# Design review: a nanobody against the L18 ribosomal protein Heart Stopper

The target was the L18 ribosomal protein Heart Stopper, from Mesangiospermae.

Target sequence: MEPFTLDVFISKRFVSASVTHRVTCRQVAVAGTNSKDIKAVLRSRSDIPACLAIGRILAERGREGDVYTASYTRRERGKFEGKIRAVVQSLFDNGIDIKVYLD

Starting nanobody, numbered sequentially along the chain: EVQLVESGGGLVQPGGSLRLSCAASGFDFDYSSMSWVRQAPGKGLEWVAVIRGGNYRTDYVDSVKGRFTISRDNAKKSLYLQMNSLRAEDTAVYYCARVEISSRNGGRLFPVRGQGTLVTVSS

The predicted pose of the binder on its target:
């Protein structure tokens, strides 16, 4: 049981991800393509490069809050592929271990 | 088009050292997390070490901690494994692999890997 959970929101226009402490429900880190600072450095807000950038930025912010592992549980019928996979892979590549669970 | 070529294996006595190398091409090596995995005779594939592409953090299986060091040279597109204080149980074919995160068991998959290099540790 990891103490932190990863939530990922993917739409046609936006990508957002957050890390939340499982017990207290406090959000430790968040990154989304709609925020001013991230919007300013991205060419696109919902493609694969945007997903990779969100993963990188979230990893940096999570590490500042002492997050080194998190769990991701699929909440919908869907496959672990595409944009969601890109966010999770990018988090791993940037130093946050993600354990993926199926609900 | 993706190629991983391992080298540096050989026969060594217990307590000895070897340095494995892996030359990579055909993909974005600089941002890919890379791993060494091994397969002992008659056994399954065992993860040994990982180095991440984005921040270069490393991790090792407990049995090799303190003895093995994974490193990378992005300019040369190369991955390395320095193996010290080798033991008979380290005998295996060692593979260089790109790490892909999988939904199975929250696990790591190694679908892209080279041909392997044999390390034999024997008196």
């Amino acid at each position: 049981m990891e103490p932190f959970t990863l939530d990922v929101f993917i739409s046609k226009r936006f990508v957002s991800a957050s890390v939340t402490h499982r017990v207290t429900c406090r959000q430790v880190a968040v990154a989304g393509t709609n925020s001013k600072d991230i919007k300013a450095v991205l060419r696109s807000r919902s493609d694969i490069p945007a997903c990779l950038a969100i993963g990188r930025i979230l990893a940096e912010r999570g590490r500042e809050g002492d997050v080194y592992t998190a769990s991701y549980t699929r909440r919908e019928r869907g496959k672990f592929e595409g944009k969601i996979r890109a966010v999770v892979q990018s988090l791993f590549d940037n130093g946050i271990d993600i354990k993926v669970y199926l609900d | 088009e993706v190629q991983l070529v391992e080298s540096g294996g050989g026969l060594v006595q217990p307590g000895g050292s070897l340095r494995l190398s892996c030359a990579a091409s055909g993909f974005d090596f600089d941002y890919s997390s890379m791993s060494w995995v091994r397969q002992a005779p008659g056994k399954g594939l065992e993860w040994v070490a990982v180095i991440r592409g984005g921040n270069y953090r490393t991790d090792y299986v407990d049995s090799v901690k303190g003895r093995f060091t994974i490193s990378r040279d992005n300019a040369k597109k190369s991955l390395y494994l320095q193996m010290n204080s080798l033991r008979a149980e380290d005998t295996a074919v060692y593979y260089c692999a790109r790490v892909e995160i999988s939904s199975r068991n929250g696990g790591r998959l190694f679908p892209v890997r080279g041909q392997g290099t044999l390390v034999t540790v024997s008196s």

All structures and outcomes here were computed predictions, and none was measured in an assay.

## The CDR2 loop

The first mutant combined R to E at position 52 with R to W at position 57 and, on this prediction, bound more weakly than the starting design. Binder R52 had rested against target F92 and D93, hydrogen bonded to the F92 backbone and formed a salt bridge with target D97, while binder R57 only grazed target Y68 and G95. The mutant could not be placed reliably. Repulsion between the new glutamate and the target's aspartates was a plausible cause, although the two mutations were not separated.

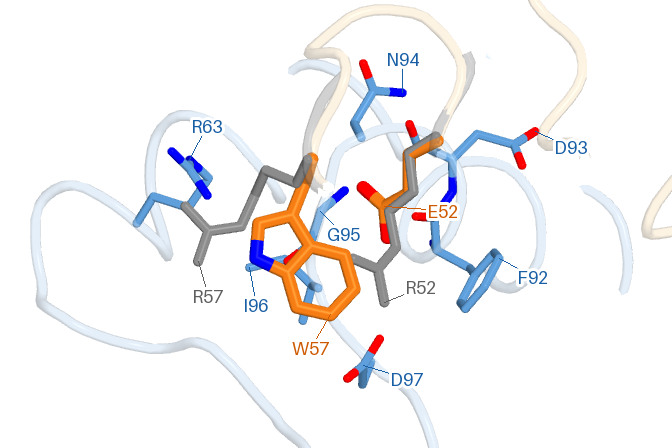
R to E at position 52 and R to W at position 57, laid onto the earlier pose, with old side chains gray, new ones orange and target residues, including F92, D93 and D97, blue. Here and below, any dashes link polar atoms that lie close in one sampled model; a bond that most other predictions lack is treated as absent in the text.

N to S at position 55 seemed to enhance predicted affinity. Both side chains lay against target N94, but the hydrogen bond moved from the backbone of N94 to that of target G95. Binder R57 also settled against G95, and binder R104 gained a backbone hydrogen bond to target R74, while binder S103 left target F80. The shorter serine may have let the loop sit more comfortably. This mutant became the running best.

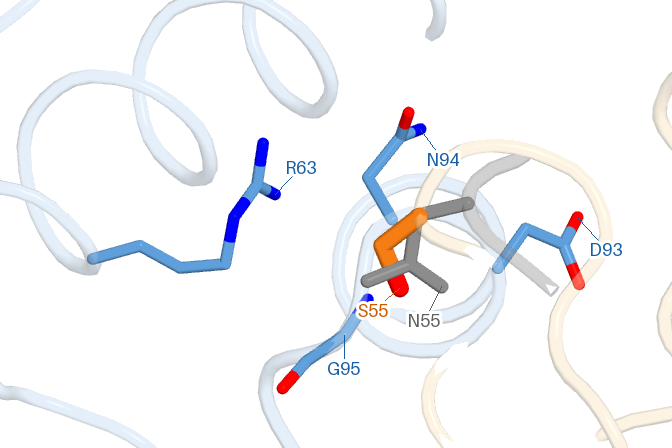
N to S at position 55, with target R63, D93, N94 and G95.

## CDR3 and the target helix

The computed binding outcome for S to N at position 102, set against the running best, was a wash. Serine had only brushed target F80 and R85, and asparagine found no lasting partner. Nearby contacts were traded: binder I101 lost its hold on F80 and R85, while binder S103 and R104 picked up target R85 and R74. Serine stayed.

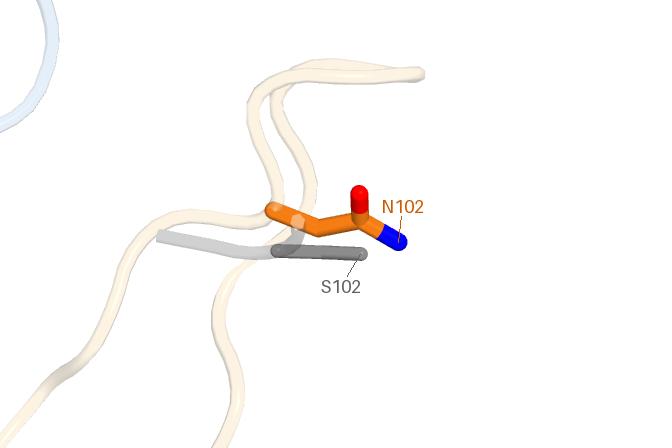
S to N at position 102, with no target residue close enough to be drawn.

With V to D at position 99 in place, the modelled binder appeared to underperform the running best by a wide margin. Valine had packed against target F92 while its backbone hydrogen bonded to target Q89, and aspartate left no trustworthy arrangement of the complex. Burying a carboxylate beside an aromatic ring probably carried a high cost in lost hydration.

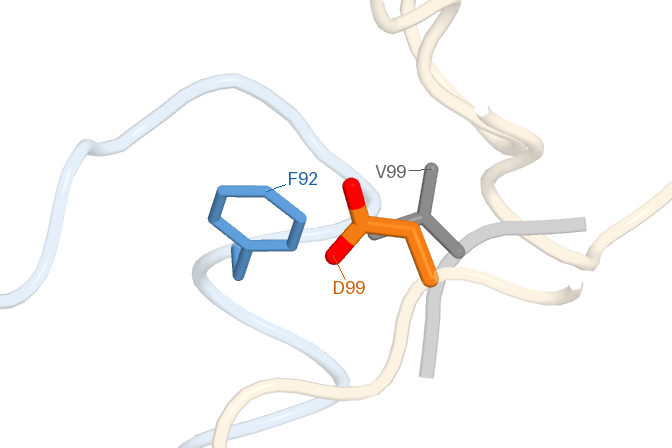
V to D at position 99, with target F92.

When S to G was made at position 103, recognition of the target was predicted to continue essentially unaltered. Faint contacts with target F80 and R85 gave way to equally faint ones with target R74, R85 and V100, suggesting that the hydroxyl contributed little. The mutation was not kept.

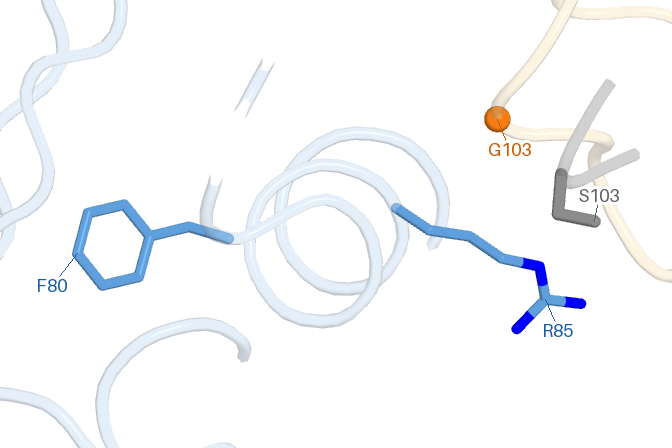
S to G at position 103, with target F80 and R85.

The binder with I to R at position 101 was expected to bind far less avidly than the running best. Isoleucine had nestled among target F80, Q89 and F92, with its backbone hydrogen bonded to target R85 and Q89. The mutant had no dependable binding mode. A long, charged side chain was probably ill suited to this largely nonpolar patch, particularly with the positive R85 alongside.

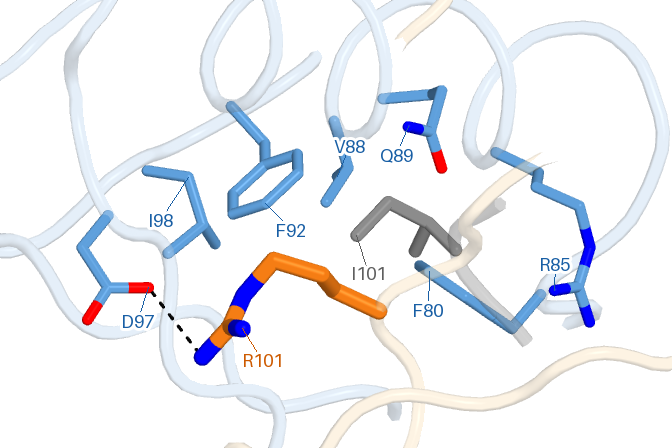
I to R at position 101, with target residues including F80, R85, Q89 and F92.

On this prediction, V to L at position 99 together with S to I at position 102 made binding much weaker. Binder V99 had touched target F92 and Q89, whereas binder S102 had been peripheral, and the double mutant could not be positioned with confidence. Leucine may have crowded the site at F92, or isoleucine may have distorted the loop, but neither could be blamed alone.

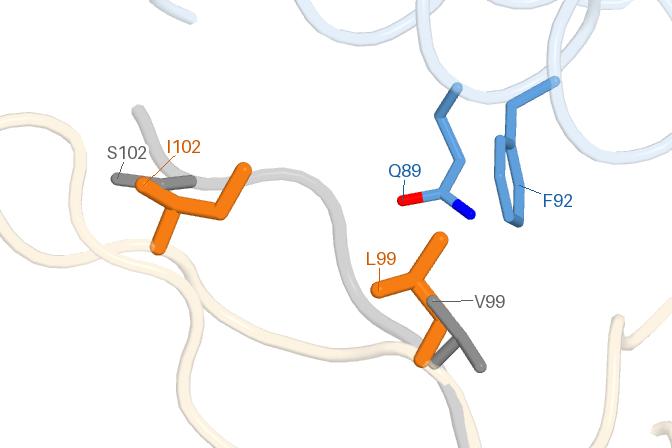
V to L at position 99 and S to I at position 102, laid onto the earlier pose, with target Q89 and F92.

R to W at position 108 seemed to raise modelled affinity. Arginine had leaned on target F92 and formed a salt bridge with target D97, and tryptophan kept only the F92 contact. Binder R57 meanwhile exchanged packing against target Y68 for a hydrogen bond to its backbone. A neutral side chain may have suited the edge of F92 better, even at the price of a salt bridge. The mutation joined S55 in the running best.

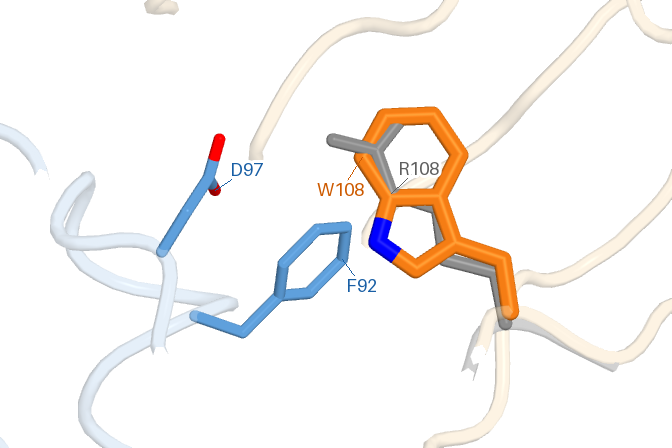
R to W at position 108, with target F92 and D97.

## Around target F92 and the neighbouring strand

The predicted binding outcome for R to F at position 52, compared with the running best, was a large loss. Phenylalanine packed against target F92 and G95 but could supply neither arginine's hydrogen bond to the F92 backbone nor its salt bridge with target D97. Binder S55 and R57 also lost contacts. Together with the earlier glutamate mutant, this suggested that the site needed arginine's charge and hydrogen bonding as well as its bulk.

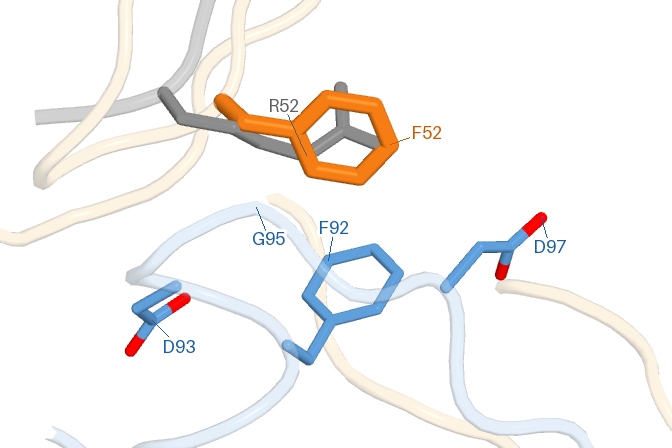
R to F at position 52, with target F92, D93, G95 and D97.

With R to Q at position 104 in place, the binder appeared to match the running best in predicted affinity. Arginine had skimmed target R74, and glutamine skimmed that residue along with target V100, Y101 and L102. Neither engaged firmly, which probably explained why the charge mattered so little. Arginine was retained.

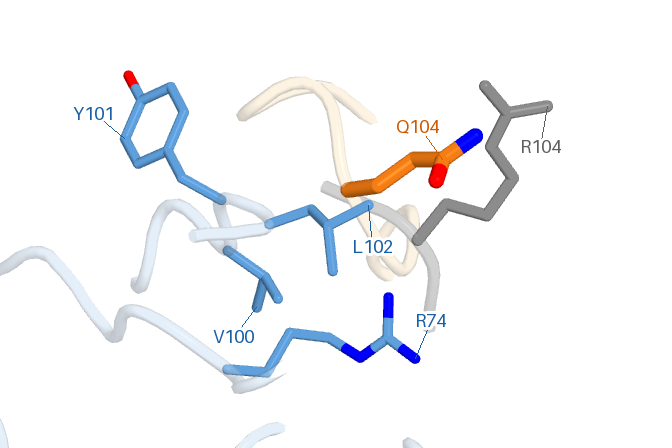
R to Q at position 104, with the old binder laid onto the new pose beside target R74, V100, Y101 and L102.

Once S to R was made at position 33, in CDR1, predicted recognition deteriorated sharply. Serine had sat against target F92 and hydrogen bonded to target D93. Arginine touched both, bonded to the F92 backbone and reached target D97 for a salt bridge. However, binder R52 lost its packing on F92, binder G54 its backbone bond to D93, and binder S55 its contact with target N94. The larger residue seemed to win its contacts by displacing CDR2.

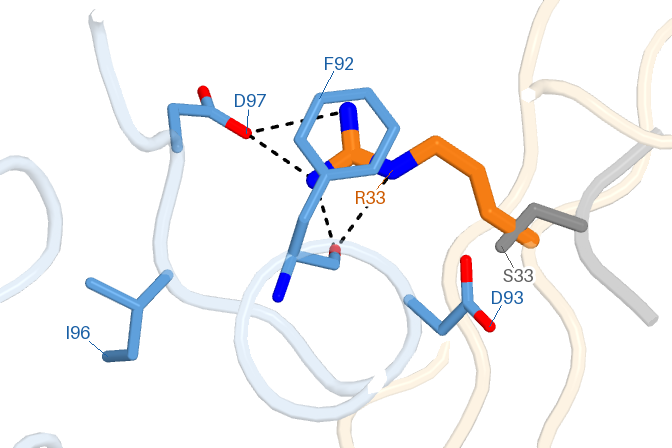
S to R at position 33, with target F92, D93, I96 and D97.

The binder with I to T at position 101 and R to N at position 104 was expected to bind less avidly than the running best. Threonine preserved the backbone bonds to target R85 and Q89, packed against target V88, Q89 and F92, and added a hydrogen bond to Q89, but no longer reached target F80. Asparagine only grazed target V100. Reduced nonpolar coverage at binder position 101 was the likelier cause, though it was not isolated.

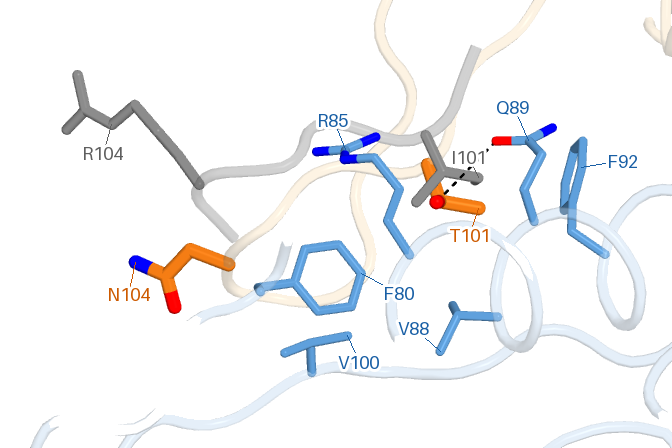
I to T at position 101 and R to N at position 104, with target F80, R85, V88, Q89, F92 and V100.

On this prediction, W to Q at position 108 made binding no appreciably different. Glutamine still lay against target F92, which binder V50 now touched too. Binder S103 gained contacts with target E81 and R85, while binder I101 lost target F80. An aromatic ring therefore seemed unnecessary at position 108, although tryptophan stayed in the running best.

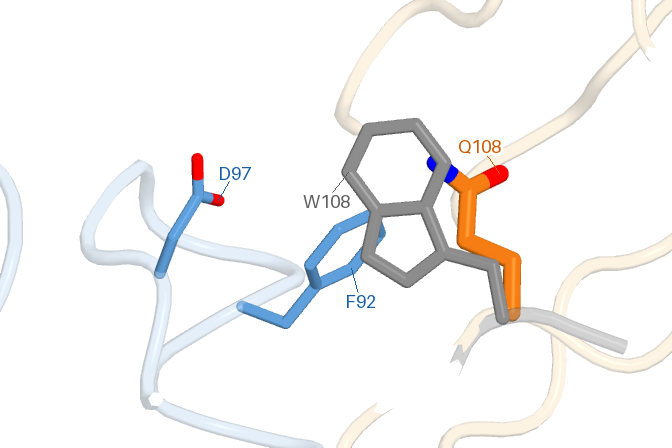
W to Q at position 108, with target F92 and D97.

N to T at position 105 seemed to enhance computed affinity. Asparagine had made glancing contact with target V100, and threonine did so with target V100 and L102. Its methyl group may have suited these nonpolar neighbours, but such light contacts did not really explain the gain. The mutation was carried forward with S55 and W108.

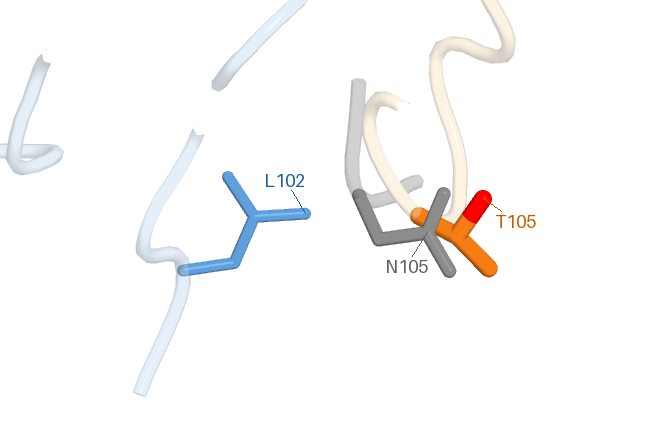
N to T at position 105, with target L102.

## CDR1 and the flanks of CDR3

Against the running best, the modelled binding outcome for S to K at position 33 was a heavy loss. Serine had fitted against target F92 and D93, and lysine yielded no credible placement. Both long, positive residues tried here had now fared badly despite the acidic target residues nearby, which pointed to a lack of room.

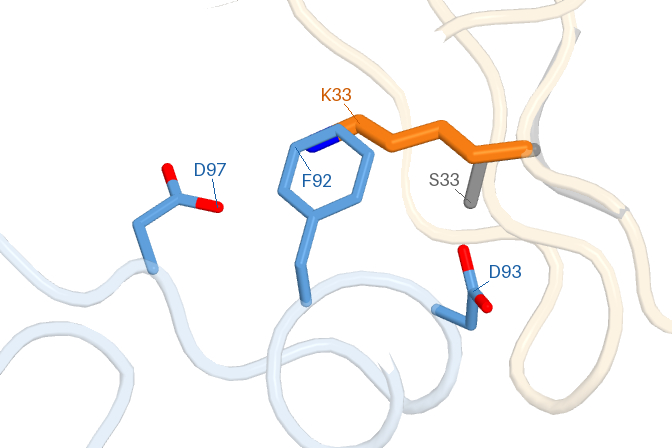
S to K at position 33, laid onto the earlier pose, with target F92, D93 and D97.

With S to L at position 102 and W to L at position 108 in place, the binder was predicted to fall far short of the running best. Tryptophan had covered target F92 and serine had scarcely reached target F80, but the mutant's position was too uncertain to assign new contacts. Both mutants with a branched hydrophobic residue at binder position 102 had done poorly, yet each also altered a contact with F92, so the cause stayed unresolved.

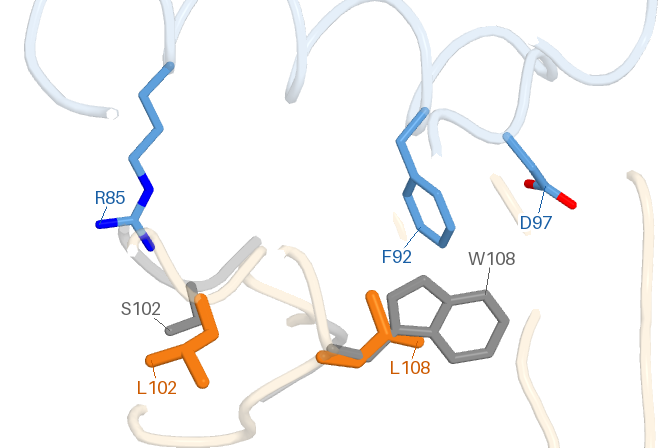
S to L at position 102 and W to L at position 108, with target R85, F92 and D97.

When W to F was made at position 108, computed recognition of the target deteriorated. Phenylalanine still packed against target F92, and binder V50 joined it, just as in the glutamine mutant. The contacts thus did not explain why phenylalanine did worse. Tryptophan and glutamine both offered an uncharged side chain with an NH group, but no hydrogen bond to the target supported that reading.

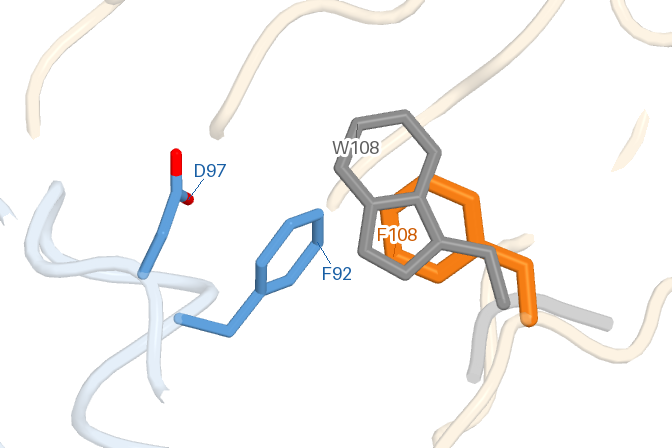
W to F at position 108, with target F92 and D97.

The binder with Y to I at position 31 and E to N at position 100 was expected to bind more avidly than the running best. Before and after, binder position 31 only brushed target D93, and binder position 100 only brushed target Q89. The starting design's salt bridge between binder E100 and target R85 had already gone. The contacts did not account for the gain, and neither mutation could be credited alone. Both were kept.

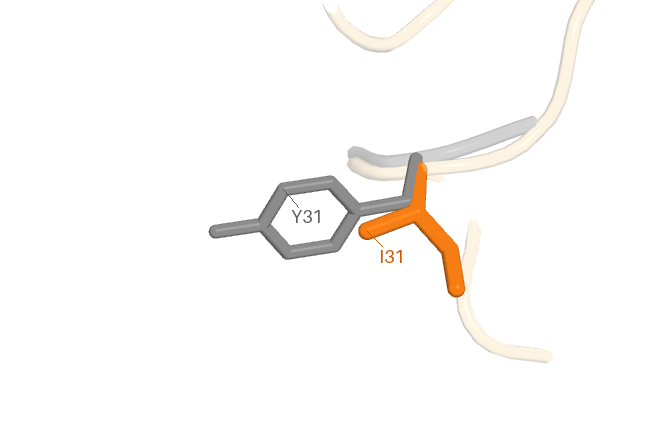
Y to I at position 31, with no target residue close enough to be drawn.

## The whole interface

The best design overall carried Y to I at position 31, N to S at position 55, E to N at position 100, N to T at position 105 and R to W at position 108. Its predicted binding was far better than that of the start, and its interface was modelled with moderate confidence.

Final sequence: EVQLVESGGGLVQPGGSLRLSCAASGFDFDISSMSWVRQAPGKGLEWVAVIRGGSYRTDYVDSVKGRFTISRDNAKKSLYLQMNSLRAEDTAVYYCARVNISSRTGGWLFPVRGQGTLVTVSS

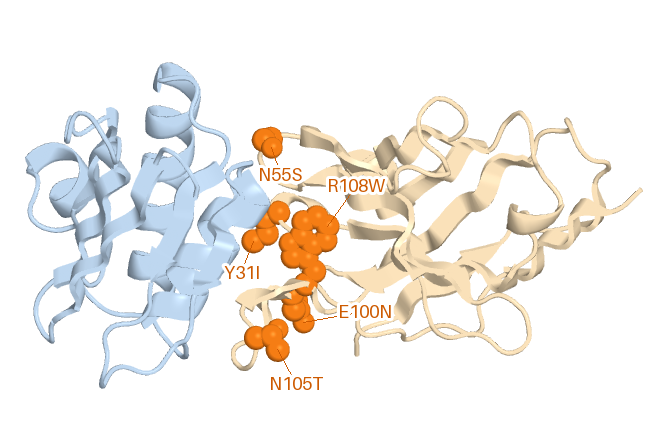
The whole final complex, with the target pale blue, the binder pale orange and side chains that differ from the start as orange spheres.

The predictions favored a binder that surrounded target F92 and satisfied the polar groups beside it. On one side, nonpolar V99 and I101 of the binder packed against the helix while their backbones hydrogen bonded to it, with I101 also reaching target F80. On the other, the binder's small S33 and the backbones of G53 and G54 bonded to target D93, and binder R52 and R57 paired with target D97.

Around that core, the predictions favored serine over asparagine at binder position 55, threonine at 105, tryptophan or glutamine at 108, and I31 with N100 as a pair. Asparagine at 102, glycine at 103 and glutamine at 104 were each tolerated without benefit. The changes to avoid, on these predictions, were aspartate at 99, arginine at 101, long positive residues at 33, loss of arginine at 52, and phenylalanine or arginine at 108. Leucine at 99 or 108, threonine at 101, tryptophan at 57 and branched hydrophobic residues at 102 remained suspect, having appeared only in double mutants that lost ground.